# Side-chain swaps in a minibinder against an Oligella nucleotidyltransferase domain protein

The starting design was a helical minibinder of 81 residues, set against a polymerase beta nucleotidyltransferase domain-containing protein from Oligella. All structures and binding effects here were computed, and none was tested by experiment.

Target sequence: MRPSEALAKHNQDVKNIFSKYPLIKNPKVFGSVSRGEDTEESDIDFLIQAERGVTLFMVSRLKNELSELLGIDVDIVTENQLPPKHKNEIIETAISL

Starting binder: SELLEKQMKDLLDQAVRRLEKFPANYLTVFKEIIRLVMDDVKDNPETKKLAEEIKEKFKEKTGDEEGIEKLYKKLEEEAKQ

This is the structural model for those sequences.
């Protein structure tokens, strides 16, 4: 199943998982899914804004919960990690959840 | 304990995945990850080992031993303040 199809099928469950993390803001999907280029071999790239108090443990737990739900490998990336050259383009083309 | 070791291994693996996502941007990725870990070190010295393992793995994967070490020392000093 392609990432885009899994996200559509599990849309509410993804939202429910994110709601458990009030300091993790504005979740979006970027990468191949946002460009309409995802295949059955693609990972899912989530983009987040991490408020003060977000830890590496929280991000790791979120990643594992999403991956288990979707049956697809998941990467969680913060906006602060984005290459400055491409940051605005990635954020502008990302798909909001 | 075995649970703690498993959690630290998983966190290390996830740090490497973030590096692999933006390999040309590895200093920014390293800075973000180490800041997240260093906030925990104040209350839990055991996470210092995780921070050092992440540092060594980034040195290995990027080949920029001097740049990674220099940034790590800077972040370490900032965490003491």
């Amino acid at each position: 199943m392609r990432p885009s199809e899994a996200l559509a099928k599990h849309n509410q469950d993804v939202k429910n998982i994110f709601s458990k993390y009030p300091l993790i803001k504005n979740p979006k999907v970027f990468g191949s899914v946002s460009r309409g280029e995802d295949t059955e071999e693609s990972d899912i790239d989530f983009l987040i804004q991490a408020e003060r108090g977000v830890t590496l443990f929280m991000v790791s737990r979120l990643k594992n919960e999403l991956s288990e739900l979707l049956g697809i490998d998941v990467d969680i990336v913060t906006e602060n990690q984005l290459p400055p050259k491409h940051k605005n383009e990635i954020i502008e083309t990302a798909i909001s959840l | 304990s075995e649970l703690l070791e498993k959690q630290m291994k998983d966190l290390l693996d996830q740090a490497v995945r973030r590096l692999e996502k933006f390999p040309a941007n590895y200093l920014t990725v390293f800075k973000e990850i180490i800041r997240l870990v260093m906030d925990d070190v104040k209350d839990n010295p055991e996470t210092k080992k995780l921070a050092e393992e992440i540092k060594e793995k980034f040195k290995e994967k990027t080949g920029d031993e001097e740049g990674i070490e220099k940034l790590y020392k800077k972040l370490e000093e900032e965490a003491k303040q």

On the binder's first helix, L11 lay against target L56 and F57, Q14 hydrogen-bonded to target S60, and R17 and K21 formed salt bridges with target D75. In the following loop, F22 and N25 met target P83. The second helix placed E32 by target T78 and Q81, and laid L36, V37 and D40 along the target stretch from V54 to L56.

Each mutant was made from, and compared with, the best design up to that point, called the incumbent.

## 1. Q14Y

Q14Y greatly improved predicted binding, and this mutant became the incumbent. The glutamine had rested on target S60 and K63. Tyrosine gave up the S60 hydrogen bond but packed against target L56, V59, K63 and I76, and it hydrogen-bonded to Q81 and the I76 backbone. Nearby, binder R18 gained a salt bridge with target D75. The likely advantage was a ring large enough to cover hydrophobic surface that glutamine had left unused.

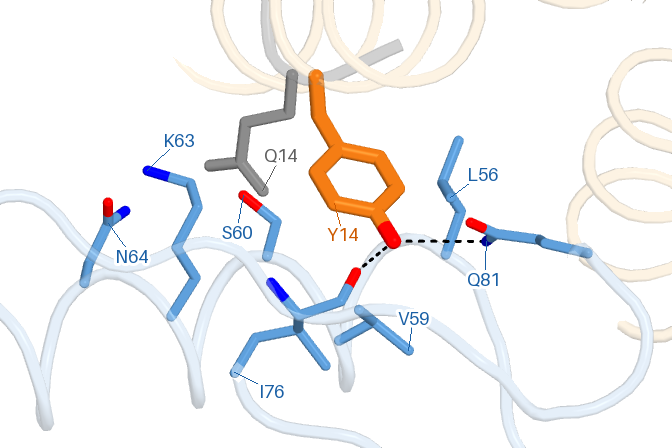
Q14Y, with the old side chain in gray, the new one in orange, and target residues including L56, V59, I76 and Q81 in blue. Only one of the repeated predictions is pictured each time, with dashes for its possible hydrogen bonds; only those that persist from model to model count as bonds in the text.

## 2. E32D/D39E

The pair E32D/D39E brought a large improvement in predicted binding, and both swaps were kept. On the second helix, the shorter D32 retained the hydrogen bond to target T78 and added one to Q81. Binder D39 had lacked a stable partner, whereas the longer E39 lay along target loop residues G53, V54 and T55. This mutant alone could not show which swap mattered more.

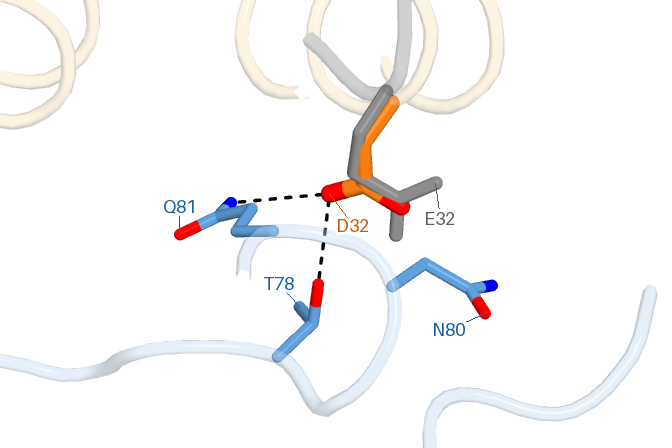
E32D beside target T78, N80 and Q81.

## 3. D32Q

Predicted binding was sharply reduced by D32Q, so aspartate stayed. Glutamine hydrogen-bonded to target N80 but lost the bonds to T78 and Q81. A carboxylate accepts hydrogen bonds through both oxygens, which probably suited the threonine hydroxyl and its polar neighbors better than a neutral amide did.

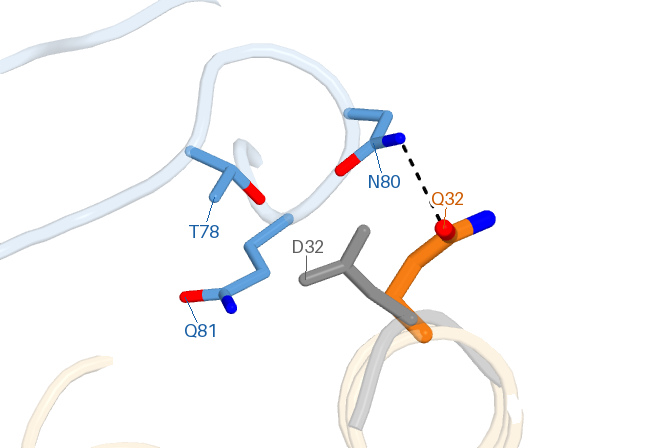
D32Q with target T78, N80 and Q81.

## 4. Y14H

Y14H was expected to hurt binding and was dropped. Histidine only grazed target L56, V59, K63 and I76, and the hydrogen bond to the I76 backbone disappeared. Its smaller, more polar ring seemed a poor cover for this largely hydrophobic patch.

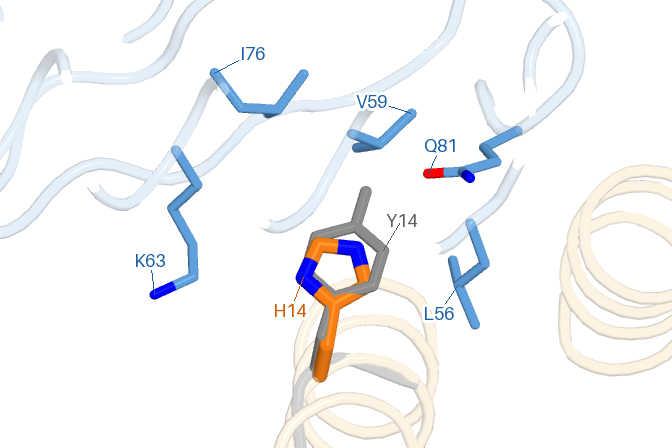
Y14H among target L56, V59, K63, I76 and Q81.

## 5. D32E

Restoring glutamate with D32E left predicted binding about the same, and the incumbent kept D32. Glutamate held on to target T78, with a hydrogen bond to N80 replacing the one to Q81. Set beside the glutamine result, this suggested that the carboxylate mattered more than chain length. Because this mutant still carried E39, it also pointed to D39E as the main source of the gain in mutant 2.

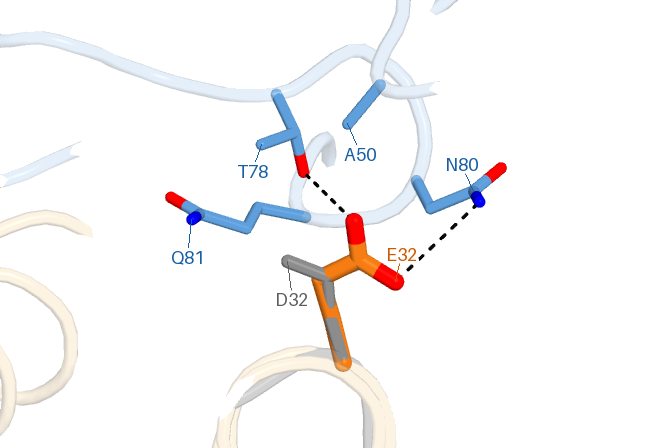
D32E alongside target A50, T78, N80 and Q81.

## 6. L11F

With L11F, predicted binding was reduced, and the incumbent stood. Phenylalanine kept leucine's contacts with target L56 and F57 and also reached S60. Around it, however, binder Q7 lost target F57, binder Y14 lost target K63, and binder I33 lost target L56. The rigid ring may have crowded the spot where the first helix met the target's helix.

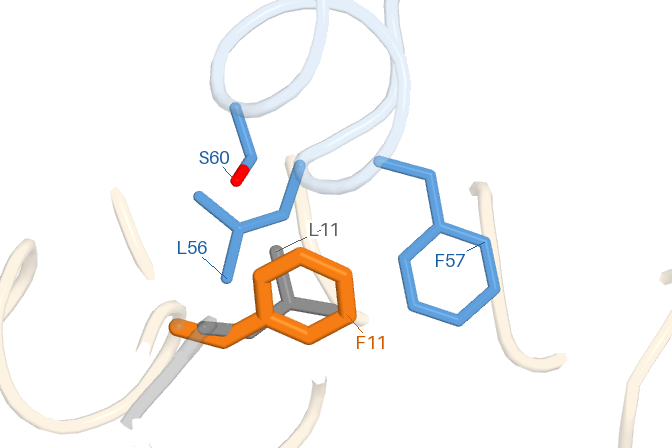
L11F facing target L56, F57 and S60.

## 7. R18I

R18I was expected to help binding and was carried forward. From the first helix, arginine had made a salt bridge with target D75, hydrogen-bonded to the I76 backbone and leaned on Q81. Isoleucine kept only the Q81 packing, so the contacts did not explain the gain. Possibly a compact nonpolar side chain cost less to bury than a flexible charged one, especially with binder R17 and K21 available to pair with target D75.

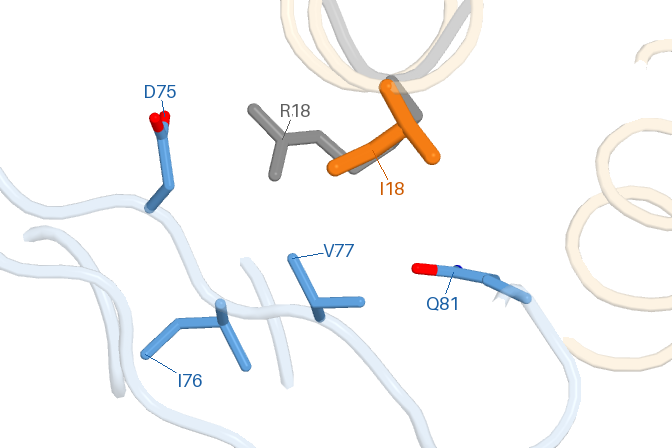
R18I near target D75, I76, V77 and Q81.

## 8. I54F

The third-helix swap I54F reduced predicted binding and was not kept. Binder I54 had hardly reached target L56, while phenylalanine packed against it, and no other contact changed. Nothing in the contacts accounted for the decline, though a larger ring might have fitted poorly among the binder's own helices.

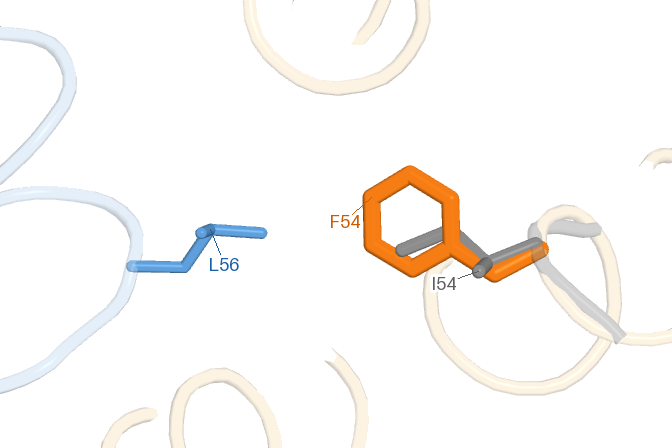
Binder swap I54F next to target L56.

## 9. L36A

L36A lowered predicted binding, so leucine remained. On the second helix, L36 had packed against target V54 and L56 and shared a main-chain hydrogen bond with L56. Alanine still touched L56 but lost the rest, and binder D32 lost its hydrogen bond to target T78. A sizable nonpolar side chain here probably helped seat the whole helix.

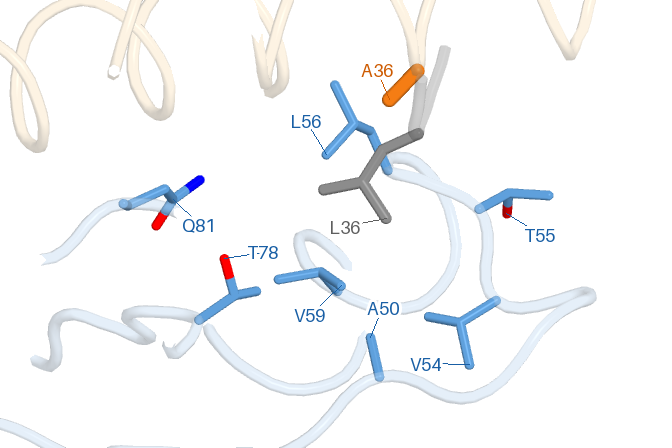
L36A with nearby target residues, including V54, T55, L56 and T78.

## 10. L11A

Predicted binding improved with L11A, making this mutant the incumbent. Alanine still touched target L56 and F57, though no longer S60. Along the same helix, binder L4 and M8 now reached target F57, and binder D10 hydrogen-bonded to target N64. Removing bulk apparently let the start of the helix settle against the target, consistent with the crowding suspected for phenylalanine.

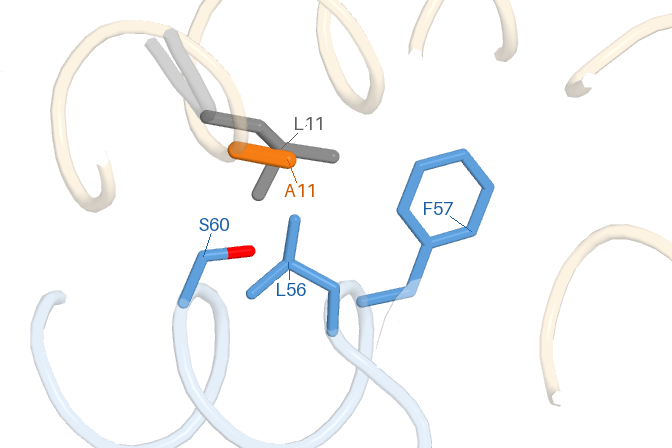
L11A opposite target L56, F57 and S60.

## 11. A11M

A11M left predicted binding essentially unchanged, and alanine was retained. Methionine contacted the same target residues, L56 and F57, while binder L4 and M8 came away from F57. Size alone therefore did not seem to govern position 11. A flexible, unbranched chain may have fitted where leucine and phenylalanine were more awkward.

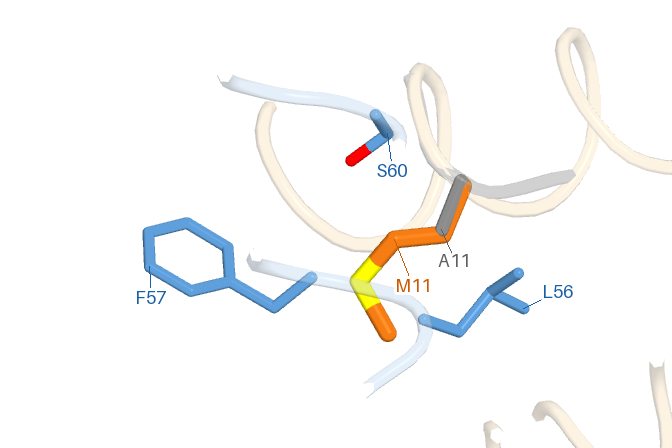
A11M beside target L56, F57 and S60.

## 12. L36M

L36M made no clear difference to predicted binding, so the incumbent held. Methionine traded target V54 for T55 and T78 while preserving both the packing and the main-chain hydrogen bond with target L56. Unlike alanine, it seemed to supply enough nonpolar bulk to stand in for leucine.

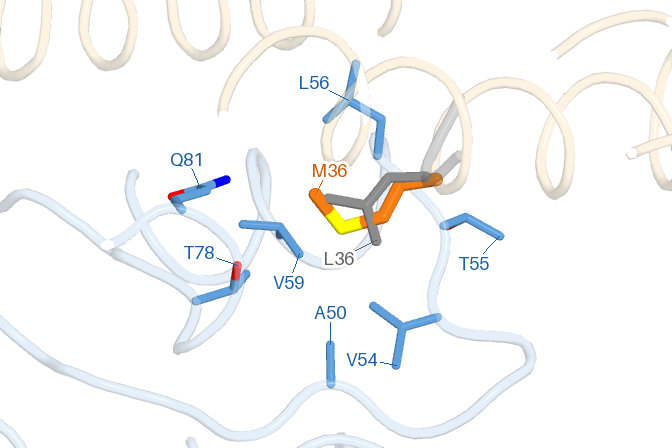
L36M amid target residues including V54, T55, L56 and T78.

## 13. Q7I

Q7I was expected neither to help nor to hurt binding appreciably, and it was not adopted. Both side chains lay against target F57. Hydrogen bonds involving the backbone appeared between binder D10 and A11 and target S60, without evident benefit. Greater hydrophobicity at position 7 appeared to offer little.

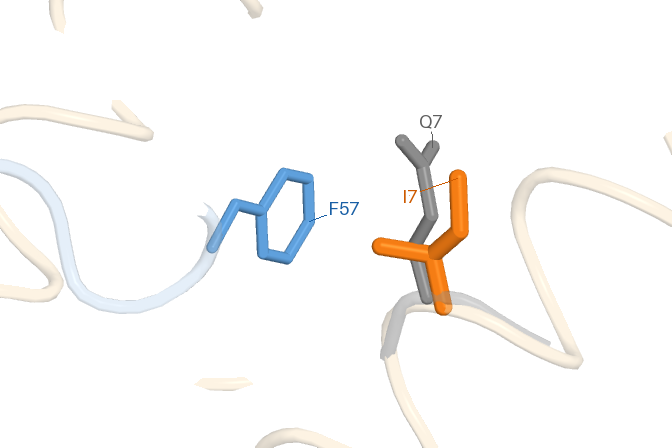
Q7I next to target F57.

## 14. Y14F/V29S

Predicted binding stayed about level with Y14F/V29S, and neither swap was kept. Lacking the hydroxyl, F14 lost the hydrogen bonds to target Q81 and the I76 backbone, but it still covered L56, V59 and I76 and added S60 and K63. On the second helix, S29 rested against target Q81, which valine had only brushed. The result suggested that the ring was tyrosine's main contribution, although compensation by S29 could not be excluded.

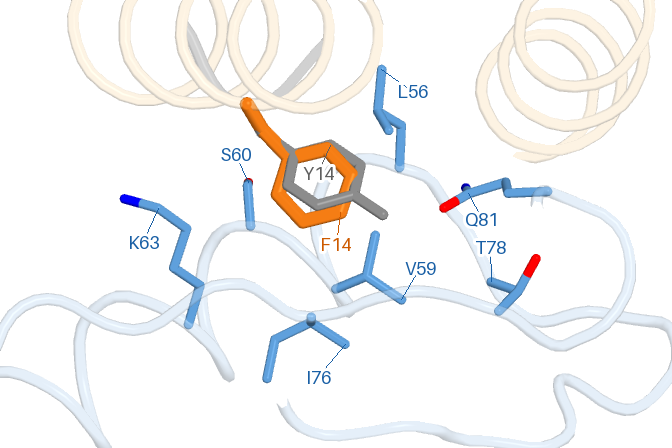
Y14F with target residues including L56, V59, K63, I76 and Q81.

## 15. V37F/E39Y

V37F/E39Y greatly reduced predicted binding and was discarded. F37 touched target L56 as valine had, but Y39 found no lasting partner, abandoning glutamate's contacts with target G53, V54 and T55. Binder L36 also lost its main-chain hydrogen bond to target L56, and binder D40 its bond to target T55. The added bulk may have shifted the second helix, but neither swap could be blamed individually.

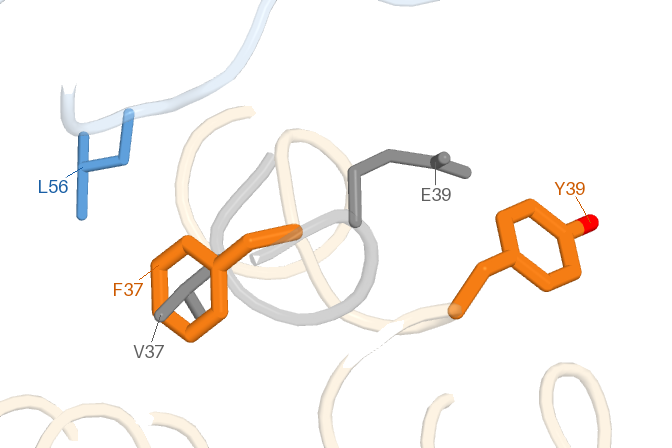
V37F/E39Y near target L56, with the old binder laid onto the new pose.

## 16. E39N

After E39N, predicted binding was roughly unchanged, and glutamate stayed. Asparagine packed against target G53 and T55 and hydrogen-bonded to the V54 backbone. Neither negative charge nor glutamate's length seemed essential. What glutamate and asparagine shared, and aspartate and tyrosine had lacked, was steady contact with this target loop.

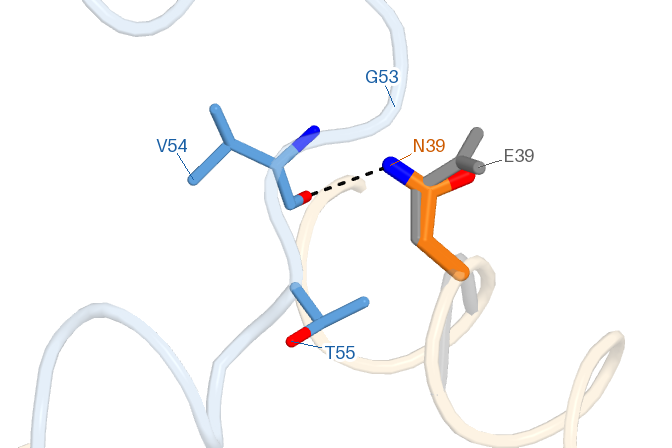
E39N along target G53, V54 and T55.

## 17. Q7R/K21H

Q7R/K21H had little effect on predicted binding, leaving the incumbent in place. R7 still lay on target F57 but brought its positive charge near target R61. At position 21, histidine replaced lysine's salt bridges to target D45 and D75 with a hydrogen bond to D75. Both changes looked unfavorable, so the contacts did not explain the tie, though salt bridges exposed to water often contribute little.

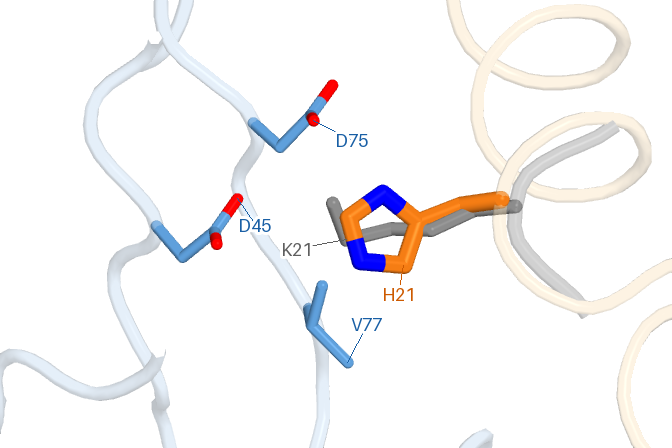
K21H facing target D45, D75 and V77.

## 18. D10W/A11W

D10W/A11W was expected to hurt binding severely and was rejected. W10 leaned on target N64 in place of aspartate's hydrogen bond, and W11 touched target L56 and F57 as alanine had. Meanwhile binder L4 and M8 lost target F57, and binder I33 lost target L56. This resembled L11F and suggested crowding again, although the share of each tryptophan was unknown.

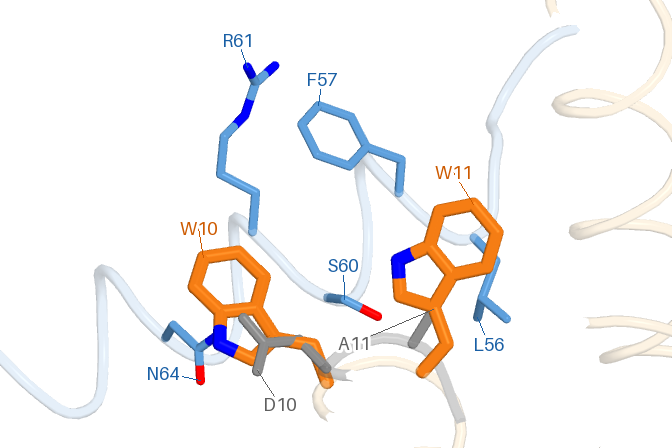
D10W/A11W against target L56, F57, S60, R61 and N64.

## The final design and what the target wants

The best design overall was mutant 10, which carried L11A/Q14Y/R18I/E32D/D39E relative to the start. Its predicted binding was greatly improved, and its interface was modeled with confidence.

Final binder: SELLEKQMKDALDYAVRILEKFPANYLTVFKDIIRLVMEDVKDNPETKKLAEEIKEKFKEKTGDEEGIEKLYKKLEEEAKQ

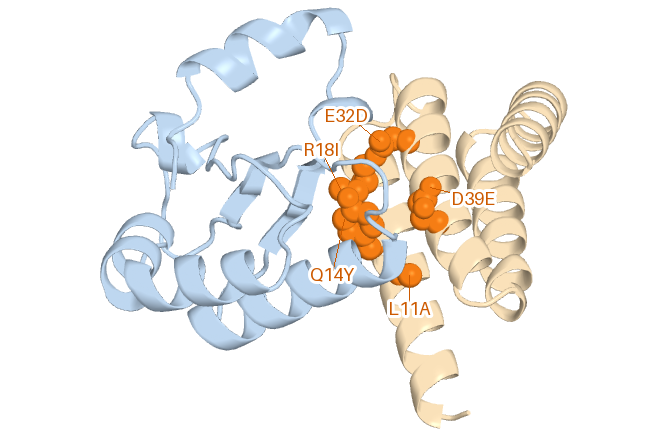
The whole final complex, with the target in pale blue, the binder in pale orange and the side chains that differ from the start as orange spheres.

The predictions favored a binder fitted closely around target L56 and F57. On the first helix, that meant a large aromatic ring at position 14 to cover target L56, V59 and I76, with tyrosine ahead of glutamine and histidine, and phenylalanine tolerated alongside V29S. Position 11 did best with alanine or flexible methionine, and position 18 with isoleucine over arginine. Binder R17 and K21 paired with the acidic patch around target D75, although the lysine appeared replaceable.

On the second helix, the predictions favored a carboxylate at position 32 facing target T78, leucine or methionine at 36 against target L56, and glutamate or asparagine at 39 along the target loop from G53 to T55. They disfavored glutamine at 32, alanine at 36, phenylalanine at binder position 11 or 54, and the bulky pairs V37F/E39Y and D10W/A11W. Away from position 14, every mutant that added a large aromatic ring had reduced predicted binding.